Antibody Fv substitutions against a PqqD family peptide chaperone

The target is an HPr-rel-A system PqqD family peptide chaperone from Oxalobacteraceae.

Target sequence: MSKPMIWHIISPLSLHMRVWGNEAVAYDALSGNTHLLSLAAAQVLAKIREAPAHAASLAQVLTDLAPGESIDESHAKLEAILAELAGIFLITPAAP

Starting Fv, with each chain numbered sequentially: VH: EVQLVESGGGLIQPGGSLRLSCVVSGFTSKKYFDSWIRQAPGKGLEWVSVIYDNGDTYYADSVKGRFTISRDSSQNTLYLQMNSLRAEDTAVYYCARESIFEAAWGQGTLVTVSS VL: DIQMTQSPSPLSASVGDRVTITCQASQDIYEFLNWYQQKPGKAPKLLIHDNDTLQAGVPSRFSGSGSGTDFTFTISSLQPEDIATYYCQQEYNHKATFGGGTKVEIK

The two are predicted to dock like this:
């Protein structure tokens, strides 16, 4: 199955983020939408904003946040986060 | 024209208490948080405390247990209750209100803790 | 706690010079870093939010870059009104830690 996806920010110049306690606020200037994100989702998004990334490197973000979790737990959590962020149009997958 | 005006600073002996106030006007964003930041004479900026729009509060370790941040019911007056003051608390105290797009600061009020 | 280390401090430069200030975080803070300007006797003013986003009304000669632990603030062509102390501030968590500041002077 060909799923070697690289995740990237749909509109990098339109994305603004601010930490908000134990969460973060993400604003998309193109849509005008503001989103409240969990810490984990915000750090995954921040990692993608640094550079487009494969799921493997994004899973490491979650492993670092919760070192007691199994690799399977981190990957499941990552899949949910990526679905959330894509569903609100902040990220999109692309083939290399 | 956002304005933040601090008041309540002054000279106090160690162990004393002061209550700082900050009146905010002209801020239109409904999603914001408020902070106190201090600057000892001739020194850099030090974060003191923050209160978020949901009421959650956080404090620097150096003031935890002695200082309390709060707002009035209108959310337009920010307070810092300072108890058990020490010489190290001597500083100009700034209030700030921040949204996703902006940060507005007051001009500061001086607190001097000295015998 | 996250510590922020700024350099140089102080810094002297001529009008028209490119000025570079660096800020190093004690841990990965991604791009959650702000830059403030404080002129003598005045309150600090936010110039750059979220690493590289200029505040409204801030001249384009100011810029920020970096990620992770290493960040750079640049004034592309120093002007006399830029005499100030500049602070970085991490915004990775609620504890908004500031760097020690860099005083910029005209020589």
């Amino acid at each position: 199955m060909s799923k070697p996806m690289i995740w990237h920010i749909i509109s990098p110049l339109s994305l603004h983020m601010r930490v908000w306690g134990n969460e973060a606020v993400a604003y998309d200037a193109l849509s005008g939408n503001t989103h409240l994100l969990s810490l984990a989702a915000a750090q995954v998004l921040a990692k993608i904003r640094e550079a487009p990334a494969h799921a493997a490197s994004l899973a490491q973000v979650l492993t670092d946040l919760a070192p007691g979790e199994s690799i399977d737990e981190s990957h499941a959590k990552l899949e949910a986060i990526l679905a959330e962020l894509a569903g609100i149009f902040l990220i999109t997958p692309a083939a290399p | 024209e956002v304005q933040l005006v601090e008041s309540g600073g002054g000279l106090i002996q160690p162990g004393g208490s002061l209550r700082l106030s900050c009146v905010v006007s002209g801020f239109t964003s409904k999603k914001y948080f408020d902070s106190w930041i201090r600057q000892a004479p001739g020194k850099g900026l030090e974060w003191v405390s923050v209160i978020y729009d949901n009421g959650d509060t956080y404090y620097a370790d150096s003031v935890k247990g002695r200082f309390t941040i709060s707002r009035d019911s209108s959310q337009n007056t920010l307070y810092l209750q300072m108890n058990s003051l020490r010489a190290e608390d001597t500083a100009v105290y700034y209030c700030a209100r921040e949204s996703i797009f902006e940060a507005a600061w007051g001009q500061g009020t001086l607190v001097t803790v000295s015998s | 706690d996250i510590q922020m280390t700024q350099s140089p401090s102080p810094l002297s430069a001529s009008v028209g010079d490119r000025v570079t200030i660096t800020c190093q975080a004690s841990q990965d803070i991604y791009e959650f870093l702000n830059w403030y300007q404080q002129k003598p006797g005045k309150a600090p003013k936010l110039l750059i939010h979220d690493n590289d986003t200029l505040q409204a009304g801030v001249p384009s000669r100011f810029s920020g870059s970096g990620s992770g632990t290493d960040f750079t603030f640049t004034i592309s062509s120093l002007q006399p009104e830029d005499i100030a102390t500049y602070y970085c501030q991490q915004e990775y968590n609620h504890k908004a830690t500031f760097g020690g500041g860099t005083k910029v002077e005209i020589k």

All structures and binding outcomes here are computed predictions, and none comes from an experiment.

Design 1 changes light-chain Asn34 to Leu and Tyr92 to Phe, and computed binding goes up. Position 34 only grazes target Arg18 either way. In CDR-L3, Phe92 still rests against target Gln43 but lacks the hydroxyl that hydrogen bonded to it. Elsewhere, heavy-chain Ile100 shifts from target Arg18 to Trp20, heavy-chain Asp53 loses its hydrogen bond to that tryptophan, and light-chain Glu31 and Asp50 add packing on target Arg49 and His16, respectively. Neither substitution can be credited alone, and both enter the incumbent, the best design so far.

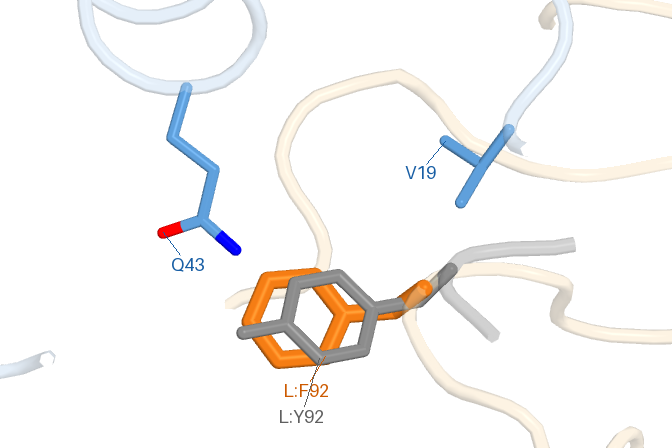
Light-chain Tyr92 to Phe near target Val19 and Gln43, with the old side chain gray, the new one orange and target residues blue. Dashes in these pictures mark polar contacts in a single prediction; some don't hold up in repeat predictions, and the text doesn't count them.

Design 2 changes heavy-chain Ser99 to Trp and Phe101 to Val, both in CDR-H3, for a large predicted loss. Trp99 lies against target Trp20, Val25 and Tyr27, but the backbone hydrogen bond from position 99 to target Arg18 disappears. Val101 fails to keep phenylalanine's contact with target Tyr27, and heavy-chain Ile100 leaves target Trp20. The bulky indole may be displacing useful packing. The incumbent stays.

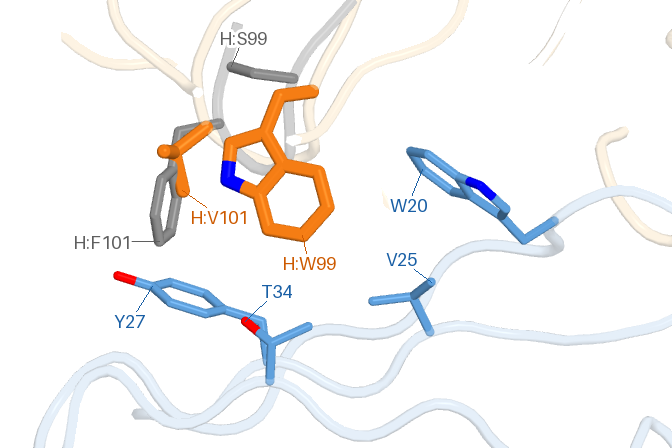
Heavy-chain Ser99 to Trp and Phe101 to Val near target Trp20, Val25, Tyr27 and Thr34, with the old binder laid onto the new pose.

Design 3 combines heavy-chain Tyr32 to Ile with light-chain Glu91 to Gln and is predicted to be severely damaging. No reliable pose emerges, so only the old contacts offer clues. Tyr32 hardly touches target Trp20, whereas Glu91 forms a salt bridge with target Arg18. Glutamine has a similar shape without the charge, making the lost bridge the likelier cause. Neither substitution is kept.

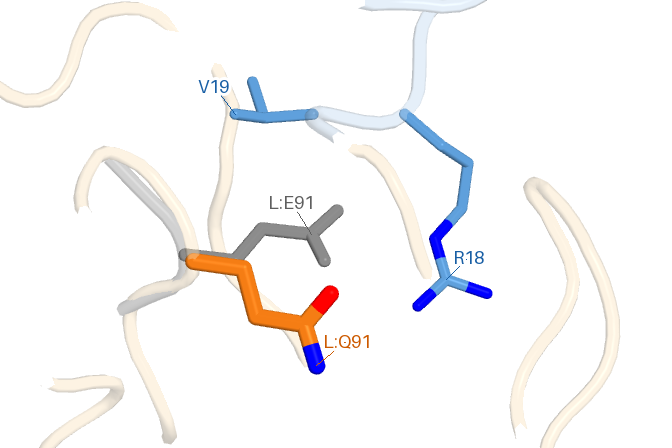
Light-chain Glu91 to Gln near target Arg18 and Val19, with the variant laid onto the earlier design's pose.

With heavy-chain Phe33 to Tyr and light-chain Asp50 to Val, design 4 is far less likely to bind, by the model. Its placement is again uncertain. In the incumbent, Phe33 leans on target Trp20, while Asp50 in CDR-L2 packs against target His16 and Met17, hydrogen bonds to the Met17 backbone and pairs with Arg49. Valine's side chain can make neither polar interaction, though the new hydroxyl at 33 could also contribute. Both are dropped.

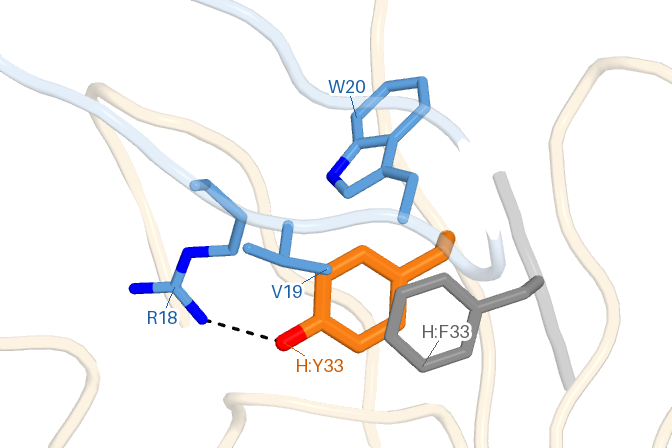
Heavy-chain Phe33 to Tyr near target Arg18, Val19 and Trp20.

Design 5 changes heavy-chain Lys31 to Phe and Glu98 to Asp, plus light-chain Phe92 to Tyr and His94 to Ile. Computed binding goes down sharply. Phe31 loses most of lysine's contact with target Trp20, and light-chain Glu31 now sits near the similarly charged target Glu50. Yet Asp98 keeps the salt bridge to target Arg18, Tyr92 regains its hydrogen bond to target Gln43, and Ile94 closes on target Gly21. These mixed contacts do not identify a culprit, and the incumbent holds.

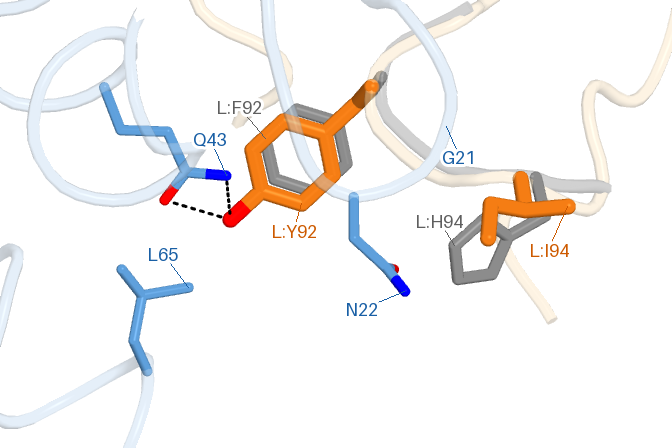
Light-chain Phe92 to Tyr and His94 to Ile near target Gly21, Asn22, Gln43 and Leu65.

Design 6 makes one substitution, light-chain Tyr30 to Pro, which is a predicted loss. From CDR-L1, tyrosine covers target Gln43, Ala46, Lys47 and Glu50 along a helix, while proline reaches only Gln43. Small gains elsewhere apparently do not make up for the uncovered surface, and proline may also constrain the loop. Tyr30 remains.

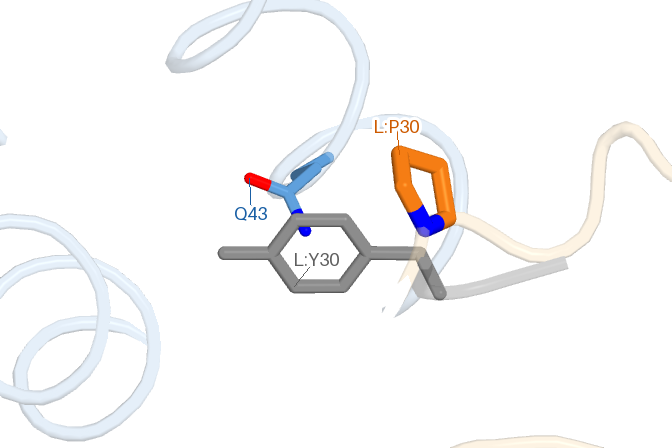
Light-chain Tyr30 to Pro near target Gln43, with the old binder laid onto the new pose.

In design 7, heavy-chain Glu98 to Asp on its own is predicted to be advantageous. Both acids form a salt bridge from CDR-H3 to target Arg18, so the contacts do not explain the gain. Aspartate is one methylene shorter and may hold the same charge with less flexibility to give up. This suggests that design 5 suffered from its other substitutions or their combination. Asp98 joins the incumbent.

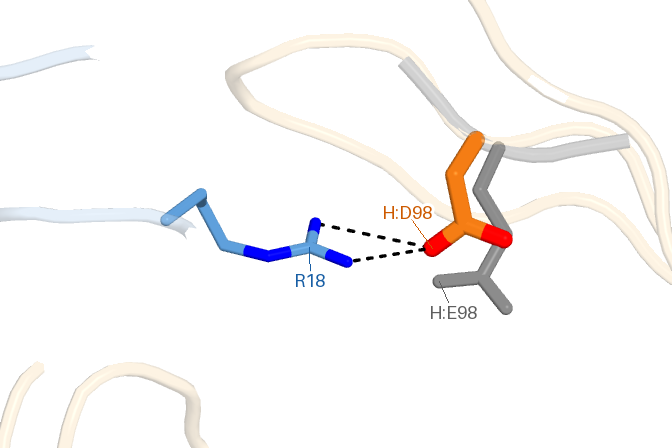
Heavy-chain Glu98 to Asp beside target Arg18.

Design 8 changes light-chain Tyr30 to Leu, leaving computed binding about level. Leucine covers target Gln43 and Ala46 but gives up Lys47 and Glu50, and light-chain Glu31 and Ser67 move against target Glu50. Taken with the proline result, this suggests that the position needs some nonpolar reach along the helix but no aromatic ring. The incumbent is unchanged.

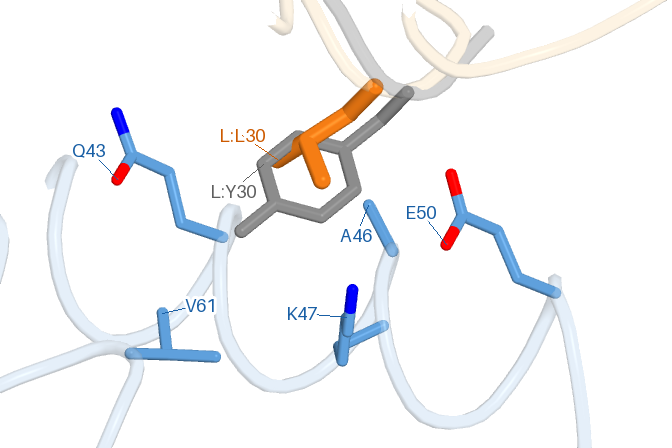
Light-chain Tyr30 to Leu near target Gln43, Ala46, Lys47, Glu50 and Val61.

Design 9 joins heavy-chain Asp53 to Asn with light-chain Phe32 to Ala, Thr53 to Asn and His94 to Tyr. The predicted loss is large, and the model cannot settle on a pose. In the incumbent, Phe32 sits against target Met17, Val19 and Ala46, a nonpolar patch between strand and helix that alanine would probably leave unfilled. Thr53 hydrogen bonds to target His16, which is also at risk, while Asp53 and His94 only skim the target. None is carried forward.

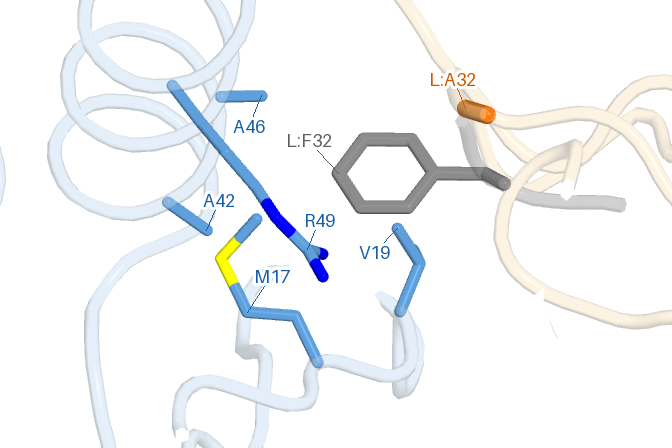
Light-chain Phe32 to Ala near target Met17, Val19, Ala42, Ala46 and Arg49.

Design 10, with heavy-chain Asp53 to Tyr and Phe101 to Leu, is less likely to bind, by the model. Tyr53 in CDR-H2 gains packing on target Trp20 and a hydrogen bond to Glu23, but heavy-chain Lys31 loses its salt bridge to that glutamate. Leu101, like valine before it, makes no consistent contact where phenylalanine meets target Tyr27. The losses seem to outweigh the additions, and the incumbent stands.

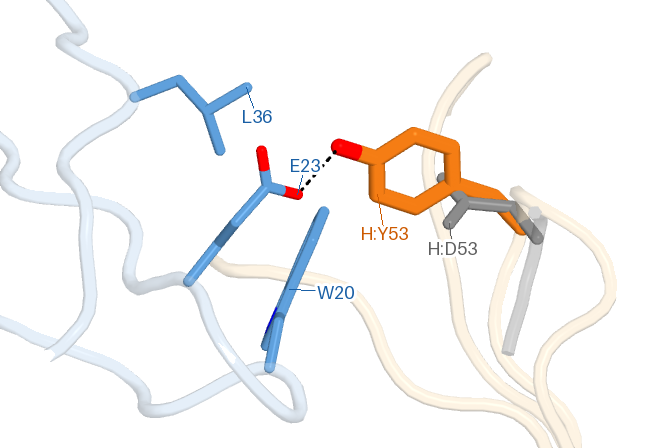
Heavy-chain Asp53 to Tyr near target Trp20, Glu23 and Leu36.

Design 11 changes heavy-chain Tyr52 to Leu and Ile100 to Leu, with light-chain Phe32 to Ala and His49 to Val. Computed binding falls steeply, with no dependable pose. All four original residues provide packing: Tyr52 on target Trp20 and Gly21, Ile100 on Trp20 and Val25, Phe32 on the nonpolar patch, and His49 on target Arg18. Sharing Ala32 with design 9 makes that substitution a suspect without isolating it. All four are discarded.

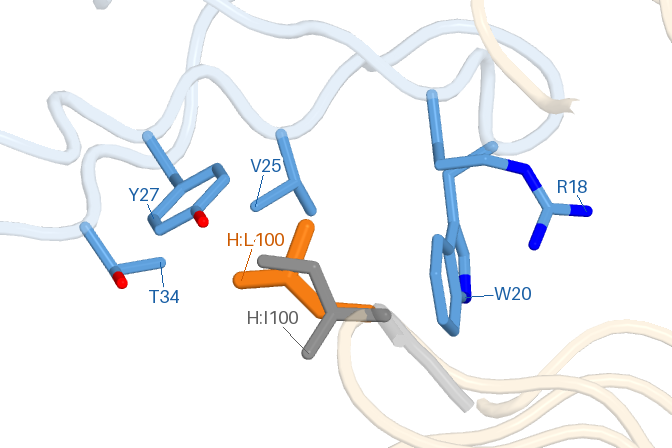
Heavy-chain Ile100 to Leu near target Arg18, Trp20, Val25, Tyr27 and Thr34, with the variant laid onto the earlier design's pose.

In design 12, heavy-chain Ser99 to Glu is predicted to be tolerated, with little change either way. The hydrogen bond to target Arg18 persists, as it can when the backbone supplies it, and the new carboxylate forms no salt bridge. The incumbent keeps Ser99.

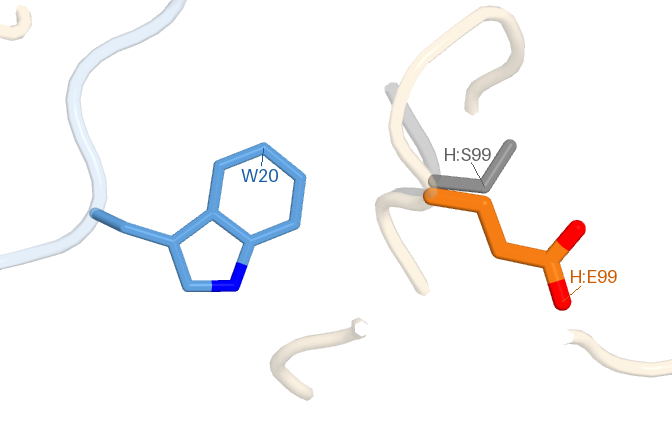
Heavy-chain Ser99 to Glu near target Trp20.

Design 13 combines heavy-chain Tyr32 to Phe and Ser99 to Glu with light-chain Tyr30 to Leu and His49 to Thr, and the result is a predicted gain. Heavy-chain Phe32 remains marginal to target Trp20, Glu99 loses the backbone hydrogen bond, and framework Thr49 preserves the packing on target Arg18. Leu30 now covers target Gln43, Ala46 and Lys47, while light-chain Asp28 gains a salt bridge to Lys47 and light-chain Glu31 packs on target Glu50. That bridge may help. Leu30 and Glu99 were each neutral alone, so the benefit could come from the other two substitutions or from the combination. All four enter the incumbent.

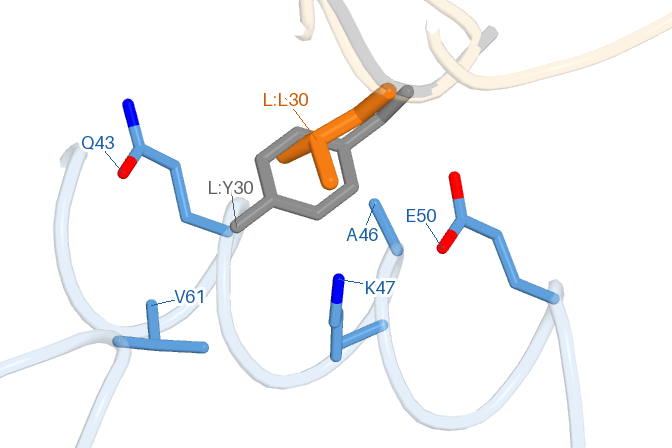
Light-chain Tyr30 to Leu near target Gln43, Ala46, Lys47, Glu50 and Val61.

Design 14 changes heavy-chain Tyr52 to Gln and Asp98 to Val and is predicted to be strongly damaging. Gln52 merely brushes target Gly21 and Asn22, abandoning tyrosine's packing on target Trp20. Val98 cannot form the salt bridge to target Arg18, and a new backbone hydrogen bond from heavy-chain Ile100 to that arginine appears to be poor compensation. Either loss could matter, and neither substitution is kept.

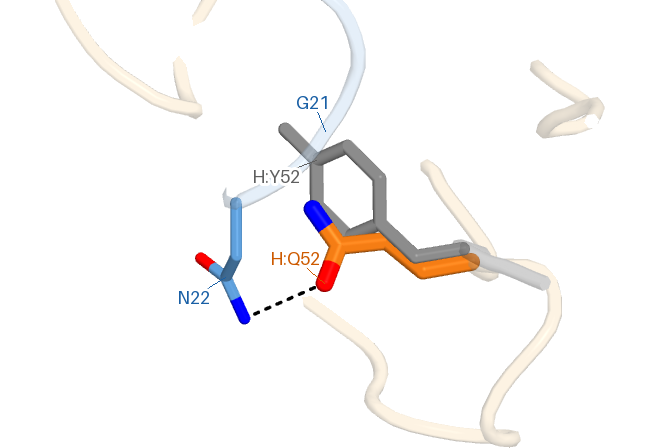
Heavy-chain Tyr52 to Gln near target Gly21 and Asn22, with the old binder laid onto the new pose.

With heavy-chain Phe101 to Asn and light-chain Glu91 to His, design 15 shows a large predicted loss. Asn101 loses hold of target Tyr27. His91 packs on target Arg18 and Val19 and retains the hydrogen bond to the Val19 backbone, but the salt bridge to Arg18 is gone, as is the one between light-chain Asp28 and target Lys47. As in design 3, removing the charge at 91 is a plausible cause. The incumbent stays.

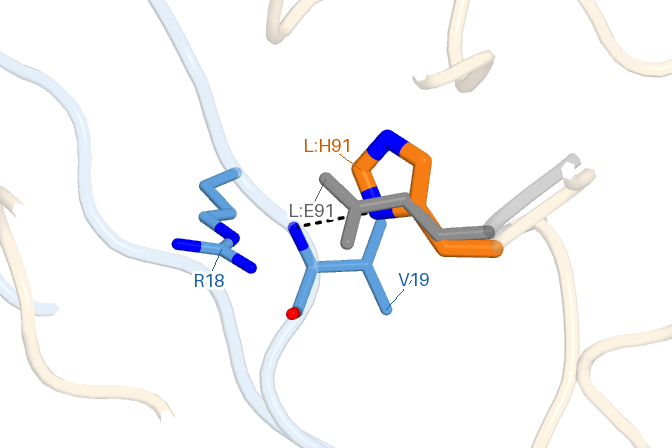
Light-chain Glu91 to His beside target Arg18 and Val19.

The best overall is design 13, which has a confidently modelled interface and is far more likely to bind than the starting Fv, by the model. It carries heavy-chain Phe32, Asp98 and Glu99, and light-chain Leu30, Leu34, Thr49 and Phe92.

Final sequence: VH: EVQLVESGGGLIQPGGSLRLSCVVSGFTSKKFFDSWIRQAPGKGLEWVSVIYDNGDTYYADSVKGRFTISRDSSQNTLYLQMNSLRAEDTAVYYCARDEIFEAAWGQGTLVTVSS VL: DIQMTQSPSPLSASVGDRVTITCQASQDILEFLLWYQQKPGKAPKLLITDNDTLQAGVPSRFSGSGSGTDFTFTISSLQPEDIATYYCQQEFNHKATFGGGTKVEIK

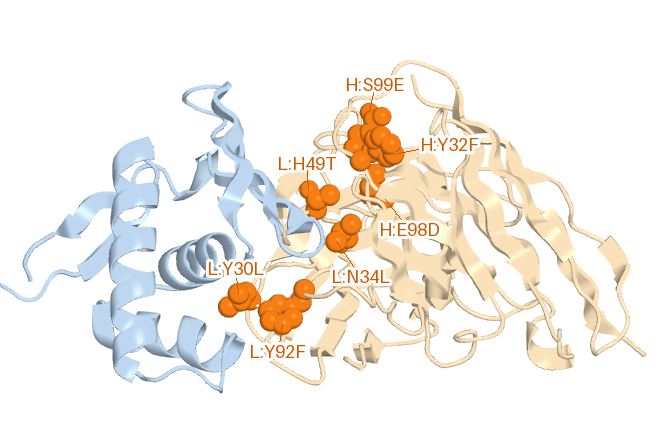
The whole final complex, with the target pale blue, the binder pale orange and side chains that differ from the start as orange spheres.

The predictions favor two acids around target Arg18: light-chain Glu91 and heavy-chain 98, where Asp is preferred to Glu. They also favor light-chain Asp50 pairing with target Arg49 and the Met17 backbone, with light-chain Glu31 and Asp28 meeting target Arg49 and Lys47.

Around those charges, the favored packing is largely aromatic. Heavy-chain Phe33 and Tyr52, joined by Ile100 and Lys31, surround target Trp20, heavy-chain Phe101 meets target Tyr27, and light-chain Phe32 covers target Met17, Val19 and Ala46. Along the target helix, light-chain 30 accepts Leu or Tyr, and light-chain Phe92 manages without a hydroxyl.

The model argues against proline at light-chain 30, against neutralizing the acids at light-chain 50 or 91 or heavy-chain 98, and against shrinking the rings at heavy-chain 52 or 101 or light-chain 32. Only the proline warning rests on a single substitution, so the others are inferences from combined changes.